The surface this binder covered was mostly helical: a hydrophobic strip of alanine, isoleucine and leucine side chains, bordered by charged residues, with exposed backbone where a helix began. It belonged to a DUF406 family protein from Ruminobacter, and the binder was a 64-residue minibinder. Every structure and binding effect described here was predicted by computation, and none was measured in an experiment.

Target sequence: MADDILKDCGDECGCTMEIGTVINDNDCVFECELTGDRASVEGTFGRYAEEAKKVCESAAVTSEDSQSDGILTKKVRIEFSCTAENIIFQLRAKSL

Starting binder sequence: SSAERKAALIKKAKKLLQELRKQNPGPDFSDEMIKMFYKELEKVSPEDIEELIDLFKEKFGAKS

The two are predicted to dock like this:
Amino acid sequence: MADDILKDCGDECGCTMEIGTVINDNDCVFECELTGDRASVEGTFGRYAEEAKKVCESAAVTSEDSQSDGILTKKVRIEFSCTAENIIFQLRAKSL
Amino acid sequence: SSAERKAALIKKAKKLLQELRKQNPGPDFSDEMIKMFYKELEKVSPEDIEELIDLFKEKFGAKS
């Protein structure tokens, strides 16, 4: 049900703006969409934000919410200070 | 076996990280970052390690 997390390569390759955040000059920017009920989405976002700050104290964490049929979608954007920080975060995020 | 495959991929990834560190002496391959990568390699799937190796080569590798 939440298998549409857009951090994997397949979904990122399907969106020009999303591809730019993983593949081009913005390799230090992580973007994803969290979908589900508000408690689950906000819980996961909180864990992502906390982990991002552990990886990079200065990481810029932002989000944008939208809802459809009672399902919350939170577009998450995390800007790290280097590409390696983004990669570490993505590995950790798979288990958060 | 799957465990042997993962161990081989971890070894390959660690070797690649040390090589990339020599080529990229900035913050991406600091002592702390390398330690973090080593920890994550133990936790993730073999498929994730393969993707990580390819990603390192693409973003930091000898293709430059």
């Amino acid at each position: 049900m939440a298998d549409d997390i857009l951090k994997d390569c397949g979904d990122e390759c399907g969106c020009t703006m999303e591809i730019g955040t993983v593949i081009n000059d913005n390799d230090c920017v992580f973007e994803c969409e969290l979908t589900g009920d508000r408690a689950s989405v906000e819980g996961t976002f909180g864990r992502y934000a906390e982990e991002a700050k552990k990886v990079c104290e200065s990481a810029a964490v932002t989000s944008e919410d939208s809802q459809s049929d009672g399902i919350l979608t939170k577009k998450v954007r995390i800007e790290f200070s280097c590409t390696a920080e983004n990669i570490i975060f993505q590995l950790r995020a798979k288990s958060l | 076996s799957s465990a042997e495959r993962k161990a081989a991929l971890i070894k390959k990834a660690k070797k690649l990280l040390q090589e990339l560190r020599k080529q990229n002496p900035g913050p991406d391959f600091s002592d702390e970052m390398i330690k973090m990568f080593y920890k994550e390699l133990e936790k993730v799937s073999p498929e994730d390690i393969e993707e990580l190796i390819d990603l390192f080569k693409e973003k930091f590798g000898a293709k430059s």

The binder laid its second and third helices across the target's Ala84, Ile87, Ile88 and Leu91, while a loop met Cys82, Thr83 and Ala84. Each variant was made from the best design so far, called the reference, and compared with it.

The first replacement, Leu55→Thr in the third helix, was predicted to make the binder hold the target more strongly. Both side chains rested against the target's Ile87, so the contacts did not explain the gain, though a smaller, partly polar residue may have suited the spot. This variant became the reference.

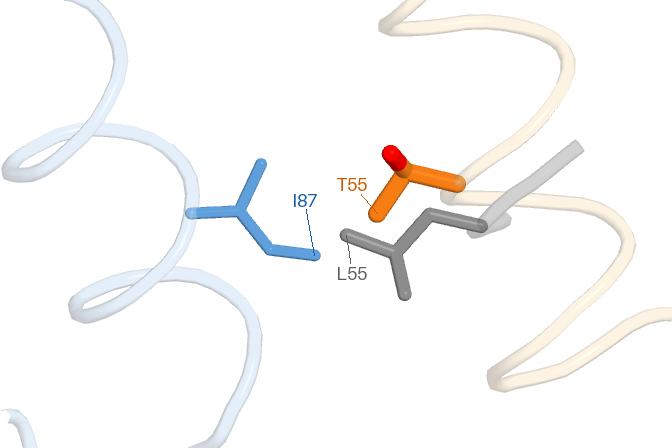
Leu55→Thr beside the target's Ile87, with the old side chain in gray, the new one in orange and the target in blue. The close-ups each come from a single predicted structure, whose polar contacts are dashed; some don't hold up in repeat predictions, and the text doesn't count them.

The modelled complex with Val44→Ile, in the loop between the second and third helices, was about as tight as the reference. The pose shifted, but isoleucine, one carbon larger, met the target's Leu91 just as valine had. Valine stayed.

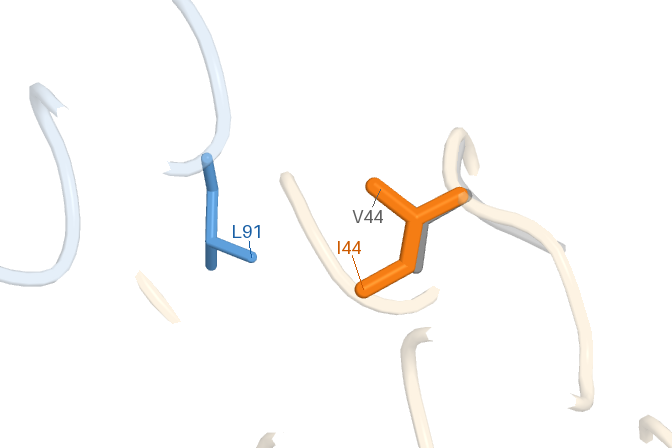
Val44→Ile near the target's Leu91, with the old binder laid onto the new pose.

With Glu40→Tyr in the second helix, computed affinity declined sharply. Tyrosine still lay against the target's Leu91 and Arg92, but its neutral ring could not keep glutamate's salt bridge to that arginine. The binder also moved, separating its Phe37 from the target's Ile87 and its Asp48 from Lys94. Lost charge and added bulk probably both mattered, and the replacement was dropped.

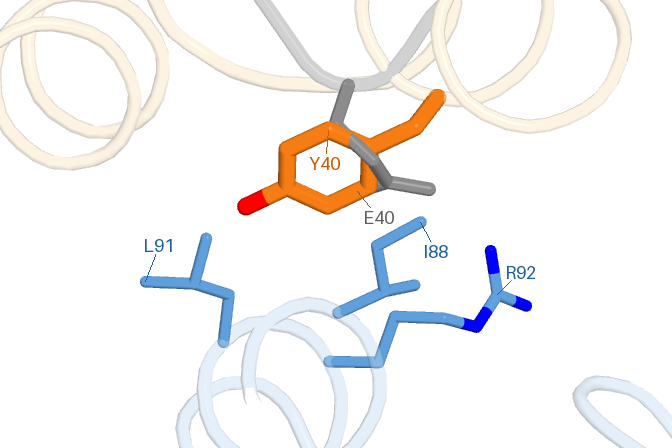
Glu40→Tyr with the target's Ile88, Leu91 and Arg92.

Phe37→Ala + Asp48→Leu, in the second and third helices respectively, was predicted to weaken binding. The phenylalanine ring had covered the target's Ala84, Ile87 and Ile88, whereas alanine only grazed Ile88. Leucine traded a salt bridge with the target's Lys94 for packing against Leu91 and Ser95. In the shifted pose, the binder's Phe56 reached Ala84, and its Lys43 came near the target's Arg92, another positive charge. Either replacement could have caused the decline, and neither was kept.

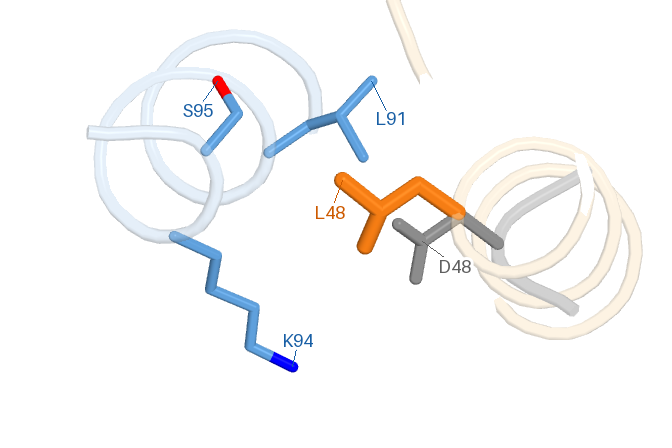
Asp48→Leu among the target's Leu91, Lys94 and Ser95.

Met33→Tyr + Phe37→Ser, both in the second helix, gave a modelled complex far less tight than the reference. Methionine had lain against the target's Ala84 and Glu85, next to the patch under Phe37. The variant could not be placed reliably, so its contacts were unknown. A small polar serine would plausibly cover that patch poorly, but the rigid tyrosine may have contributed too. The reference stood.

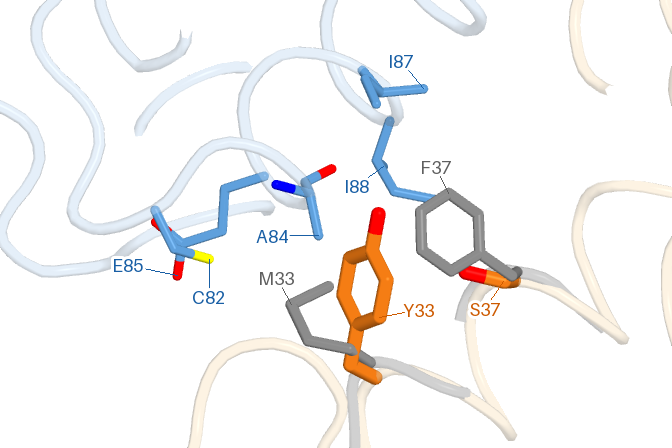
Met33→Tyr + Phe37→Ser laid onto the earlier pose, near the target's Ala84, Glu85, Ile87 and Ile88.

For Asp28→Asn + Glu32→Arg, in the loop and the second helix that followed it, predicted affinity improved. Asparagine kept aspartate's hydrogen bonds to the backbone of the target's Thr83 and Ala84, though it left Cys82 as the pose adjusted. Glu32 had lacked a steady partner, while arginine formed a salt bridge with the target's Glu85 and a hydrogen bond to the backbone of Val55. Those new links offered a likely explanation, as did shedding negative charge near Glu85, but neither replacement was tried alone. Both entered the reference.

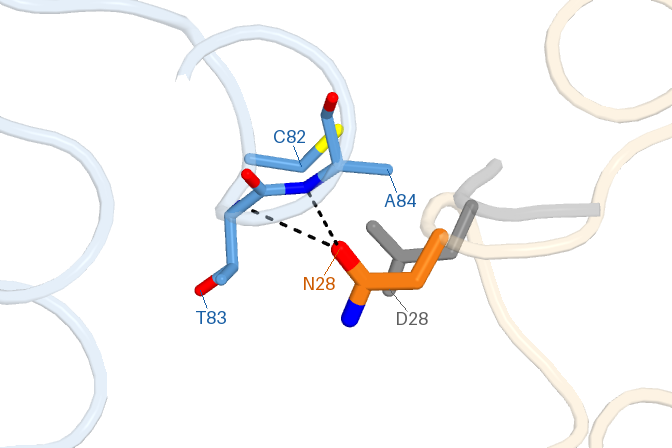
Asp28→Asn beside the target's Cys82, Thr83 and Ala84.

Phe56→Leu in the third helix was predicted to strengthen binding. The ring had touched the target's Ile87 in the starting design but had no steady contact by this stage, and leucine only brushed that residue. The pose shifted, however, and the binder's Glu40 settled against the target's Ile88. The benefit may therefore have been indirect, with a smaller side chain letting the helices seat better. Leu56 was carried forward.

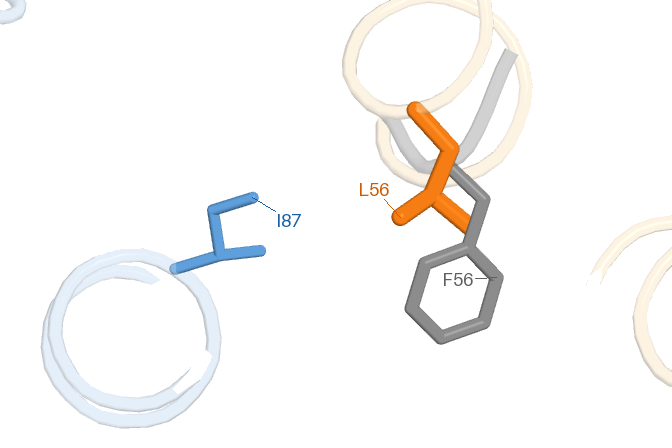
Phe56→Leu next to the target's Ile87.

The computed complex with Arg32→Trp + Asp48→Trp, in the second and third helices, was much less tight than the reference. Trp32 found no lasting partner in place of the target's Val55 and Glu85. Trp48 lay against the target's Ile19, Leu91 and Lys94, but without the salt bridge. As the binder moved, its Thr55 went from Ile87 to Ile19, its Asn28 touched Cys82, and its Lys43 approached the like-charged Arg92. The added packing apparently could not repay the lost polar interactions, and the pair was set aside.

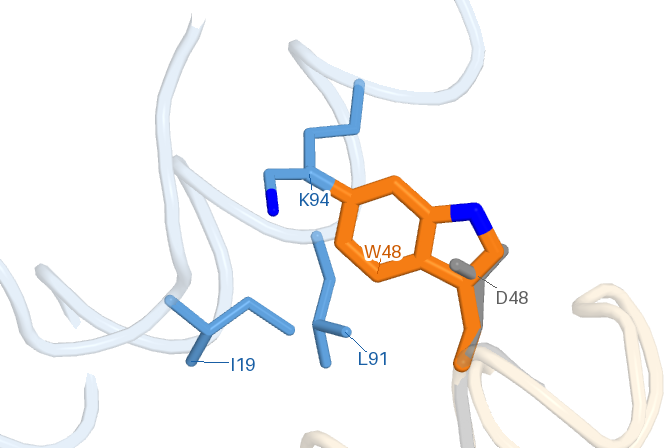
Asp48→Trp with the target's Ile19, Leu91 and Lys94, the old binder laid onto the new pose.

With Lys39→Asp in the second helix, modelled affinity was on par with the reference. Neither side chain engaged the target steadily, which probably explained why even a charge reversal made so little difference. The reference kept its lysine.

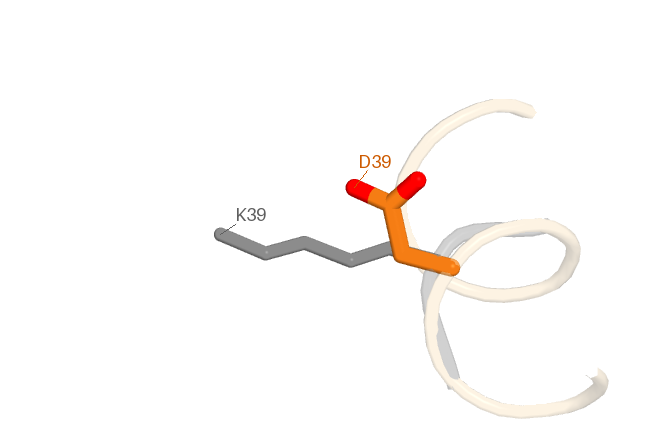
Lys39→Asp, with no target residue close enough to be drawn.

Phe60→Ile, late in the third helix, was predicted to make binding far weaker. Phenylalanine had rested on the target's Thr83, and no dependable pose emerged with isoleucine. Both are hydrophobic, so the reach or flat shape of the ring may have been what counted, either against the target or within the binder's own fold. Phe60 remained.

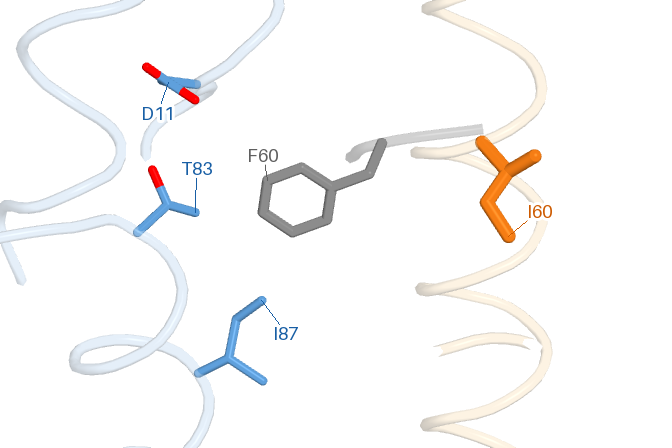
Phe60→Ile laid onto the earlier pose, near the target's Asp11, Thr83 and Ile87.

Asn28→Lys + Asp48→Ser, in the loop and third helix, produced a far looser predicted complex. Lysine lost the hydrogen bonds to the target's backbone and merely skimmed Ile23, Cys82 and Ala84, while serine left only a faint contact with Lys94 where the salt bridge had been. The pose changed, costing the binder's Pro27, Arg32 and Glu40 their respective links to Cys82, Glu85 and Ile88. New contacts, including a hydrogen bond from Arg32 to the backbone of the target's Lys54, seemingly did not compensate. Neither replacement was retained.

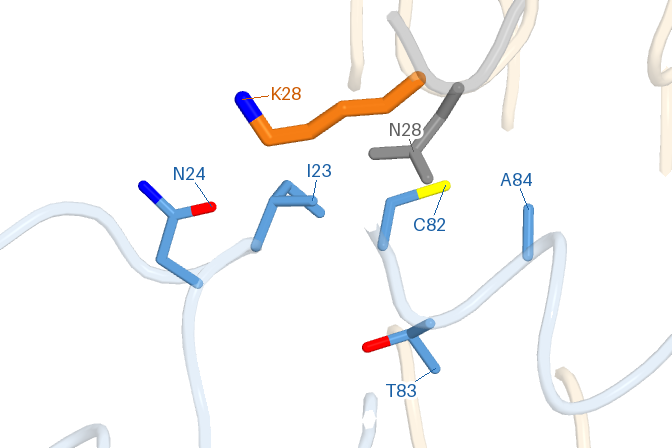
Asn28→Lys among the target's Ile23, Asn24, Cys82, Thr83 and Ala84.

For Phe37→Met in the second helix, computed affinity declined. Methionine still met the target's Ala84 and Ile88 but missed Ile87, and in the altered pose the binder's Met33 gained contact with Ile88 while its Glu40 lost it. A flexible hydrophobic chain seemed to fill this patch less fully than a broad ring, and phenylalanine stayed.

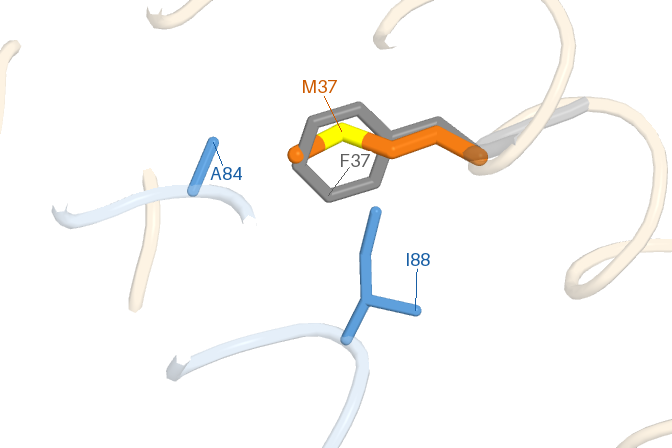
Phe37→Met against the target's Ala84 and Ile88, with the old binder laid onto the new pose.

With Lys12→Arg in the first helix, the binder was expected to bind about as strongly as before. The replacement preserved the positive charge at a position where neither residue had a steady contact with the target. It was not adopted.

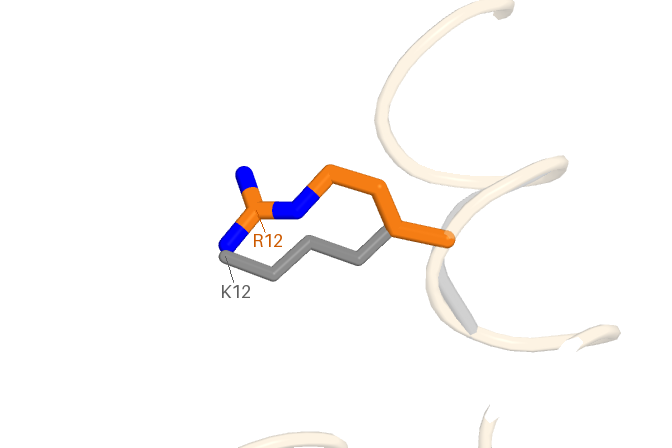
Lys12→Arg, with the old binder laid onto the new pose and no target residue near enough to draw.

The modelled complex with Asp48→Gly in the third helix was less tight than the reference. Glycine gave up the salt bridge to the target's Lys94 and scarcely reached Leu91, and the binder's Lys43 again drew near the target's Arg92. As a lone replacement, it supported the value of that salt bridge, although glycine's tendency to loosen helices may also have contributed. Aspartate was kept.

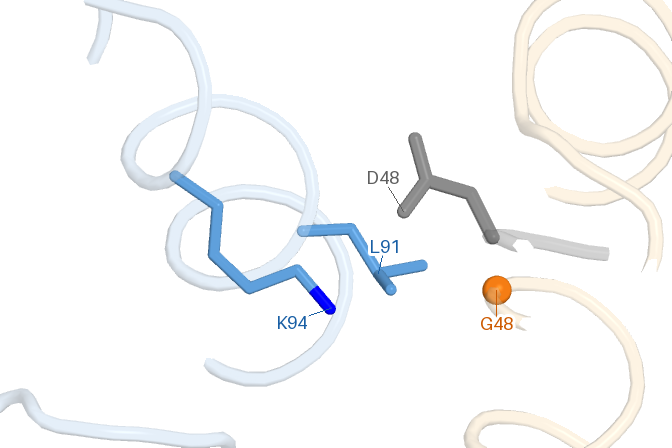
Asp48→Gly near the target's Leu91 and Lys94.

With Asn28→Ile + Lys59→Ile, in the loop and third helix, predicted affinity fell steeply. Asparagine had hydrogen-bonded to the backbone of the target's Thr83 and Ala84, and lysine had formed a salt bridge with the target's Asp27. An isoleucine side chain can do neither, but without a trustworthy pose the cause remained an inference. The pair was discarded.

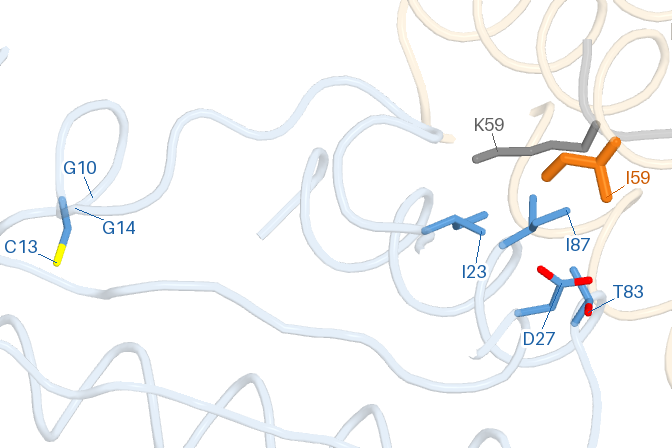
Lys59→Ile with nearby target residues, including Ile23, Asp27, Thr83 and Ile87.

Pro27→Tyr, in the loop before the second helix, was predicted to weaken binding greatly. Proline had simply leaned on the target's Cys82. Tyrosine touched Cys82, Thr83 and Ala84 and hydrogen-bonded to the backbone of the latter two, but in the shifted pose the binder's Asn28 lost its own hold on them. Proline's rigidity may have been shaping the loop for its neighbor, and it stayed.

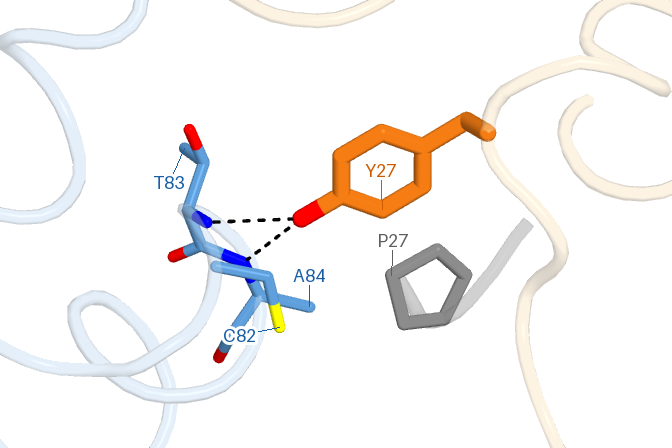
Pro27→Tyr beside the target's Cys82, Thr83 and Ala84, with the old binder laid onto the new pose.

The best design overall carried Asp28→Asn + Glu32→Arg + Leu55→Thr + Phe56→Leu. Its predicted binding was far better than that of the starting design, and its interface was modelled with confidence.

Final binder sequence: SSAERKAALIKKAKKLLQELRKQNPGPNFSDRMIKMFYKELEKVSPEDIEELIDTLKEKFGAKS

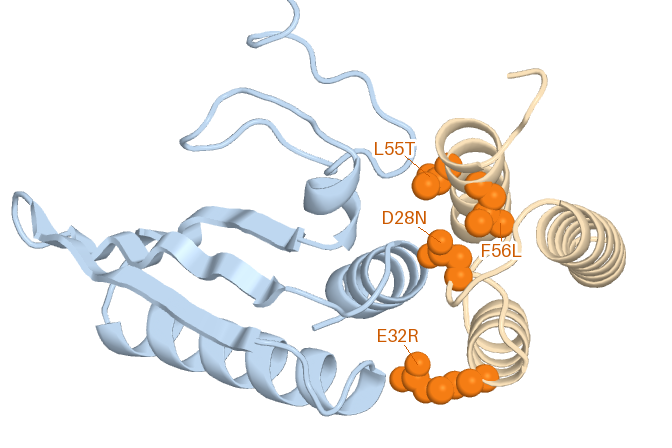
The whole final complex, with the target in pale blue, the binder in pale orange and the side chains that differ from the start as orange spheres.

For this target, the predictions favored a hydrophobic center with aromatic rings at binder positions 37 and 60, the first over the target's Ala84, Ile87 and Ile88 and the second against Thr83. The binder's Met33, Met36 and Leu52 extended that cover, while near Ile87 the smaller Thr55 and Leu56 did better than their predecessors. In the loop, the favored arrangement was proline at 27 followed by a short polar side chain at 28 that could hydrogen-bond to the target's backbone.

Around that center, the predictions favored complementary charges: binder Arg32 with target Glu85, Glu40 with Arg92, Asp48 and Glu51 with Lys94, and Lys59 with Asp27. Of these binder positions, only 40 and 48 were tested alone. The replacements at 12, 39 and 44 made little difference. The changes to avoid were trading a paired charge for a neutral side chain, removing the rings at 37 or 60, and pulling the loop off the target's backbone, even when the new residue made contacts of its own.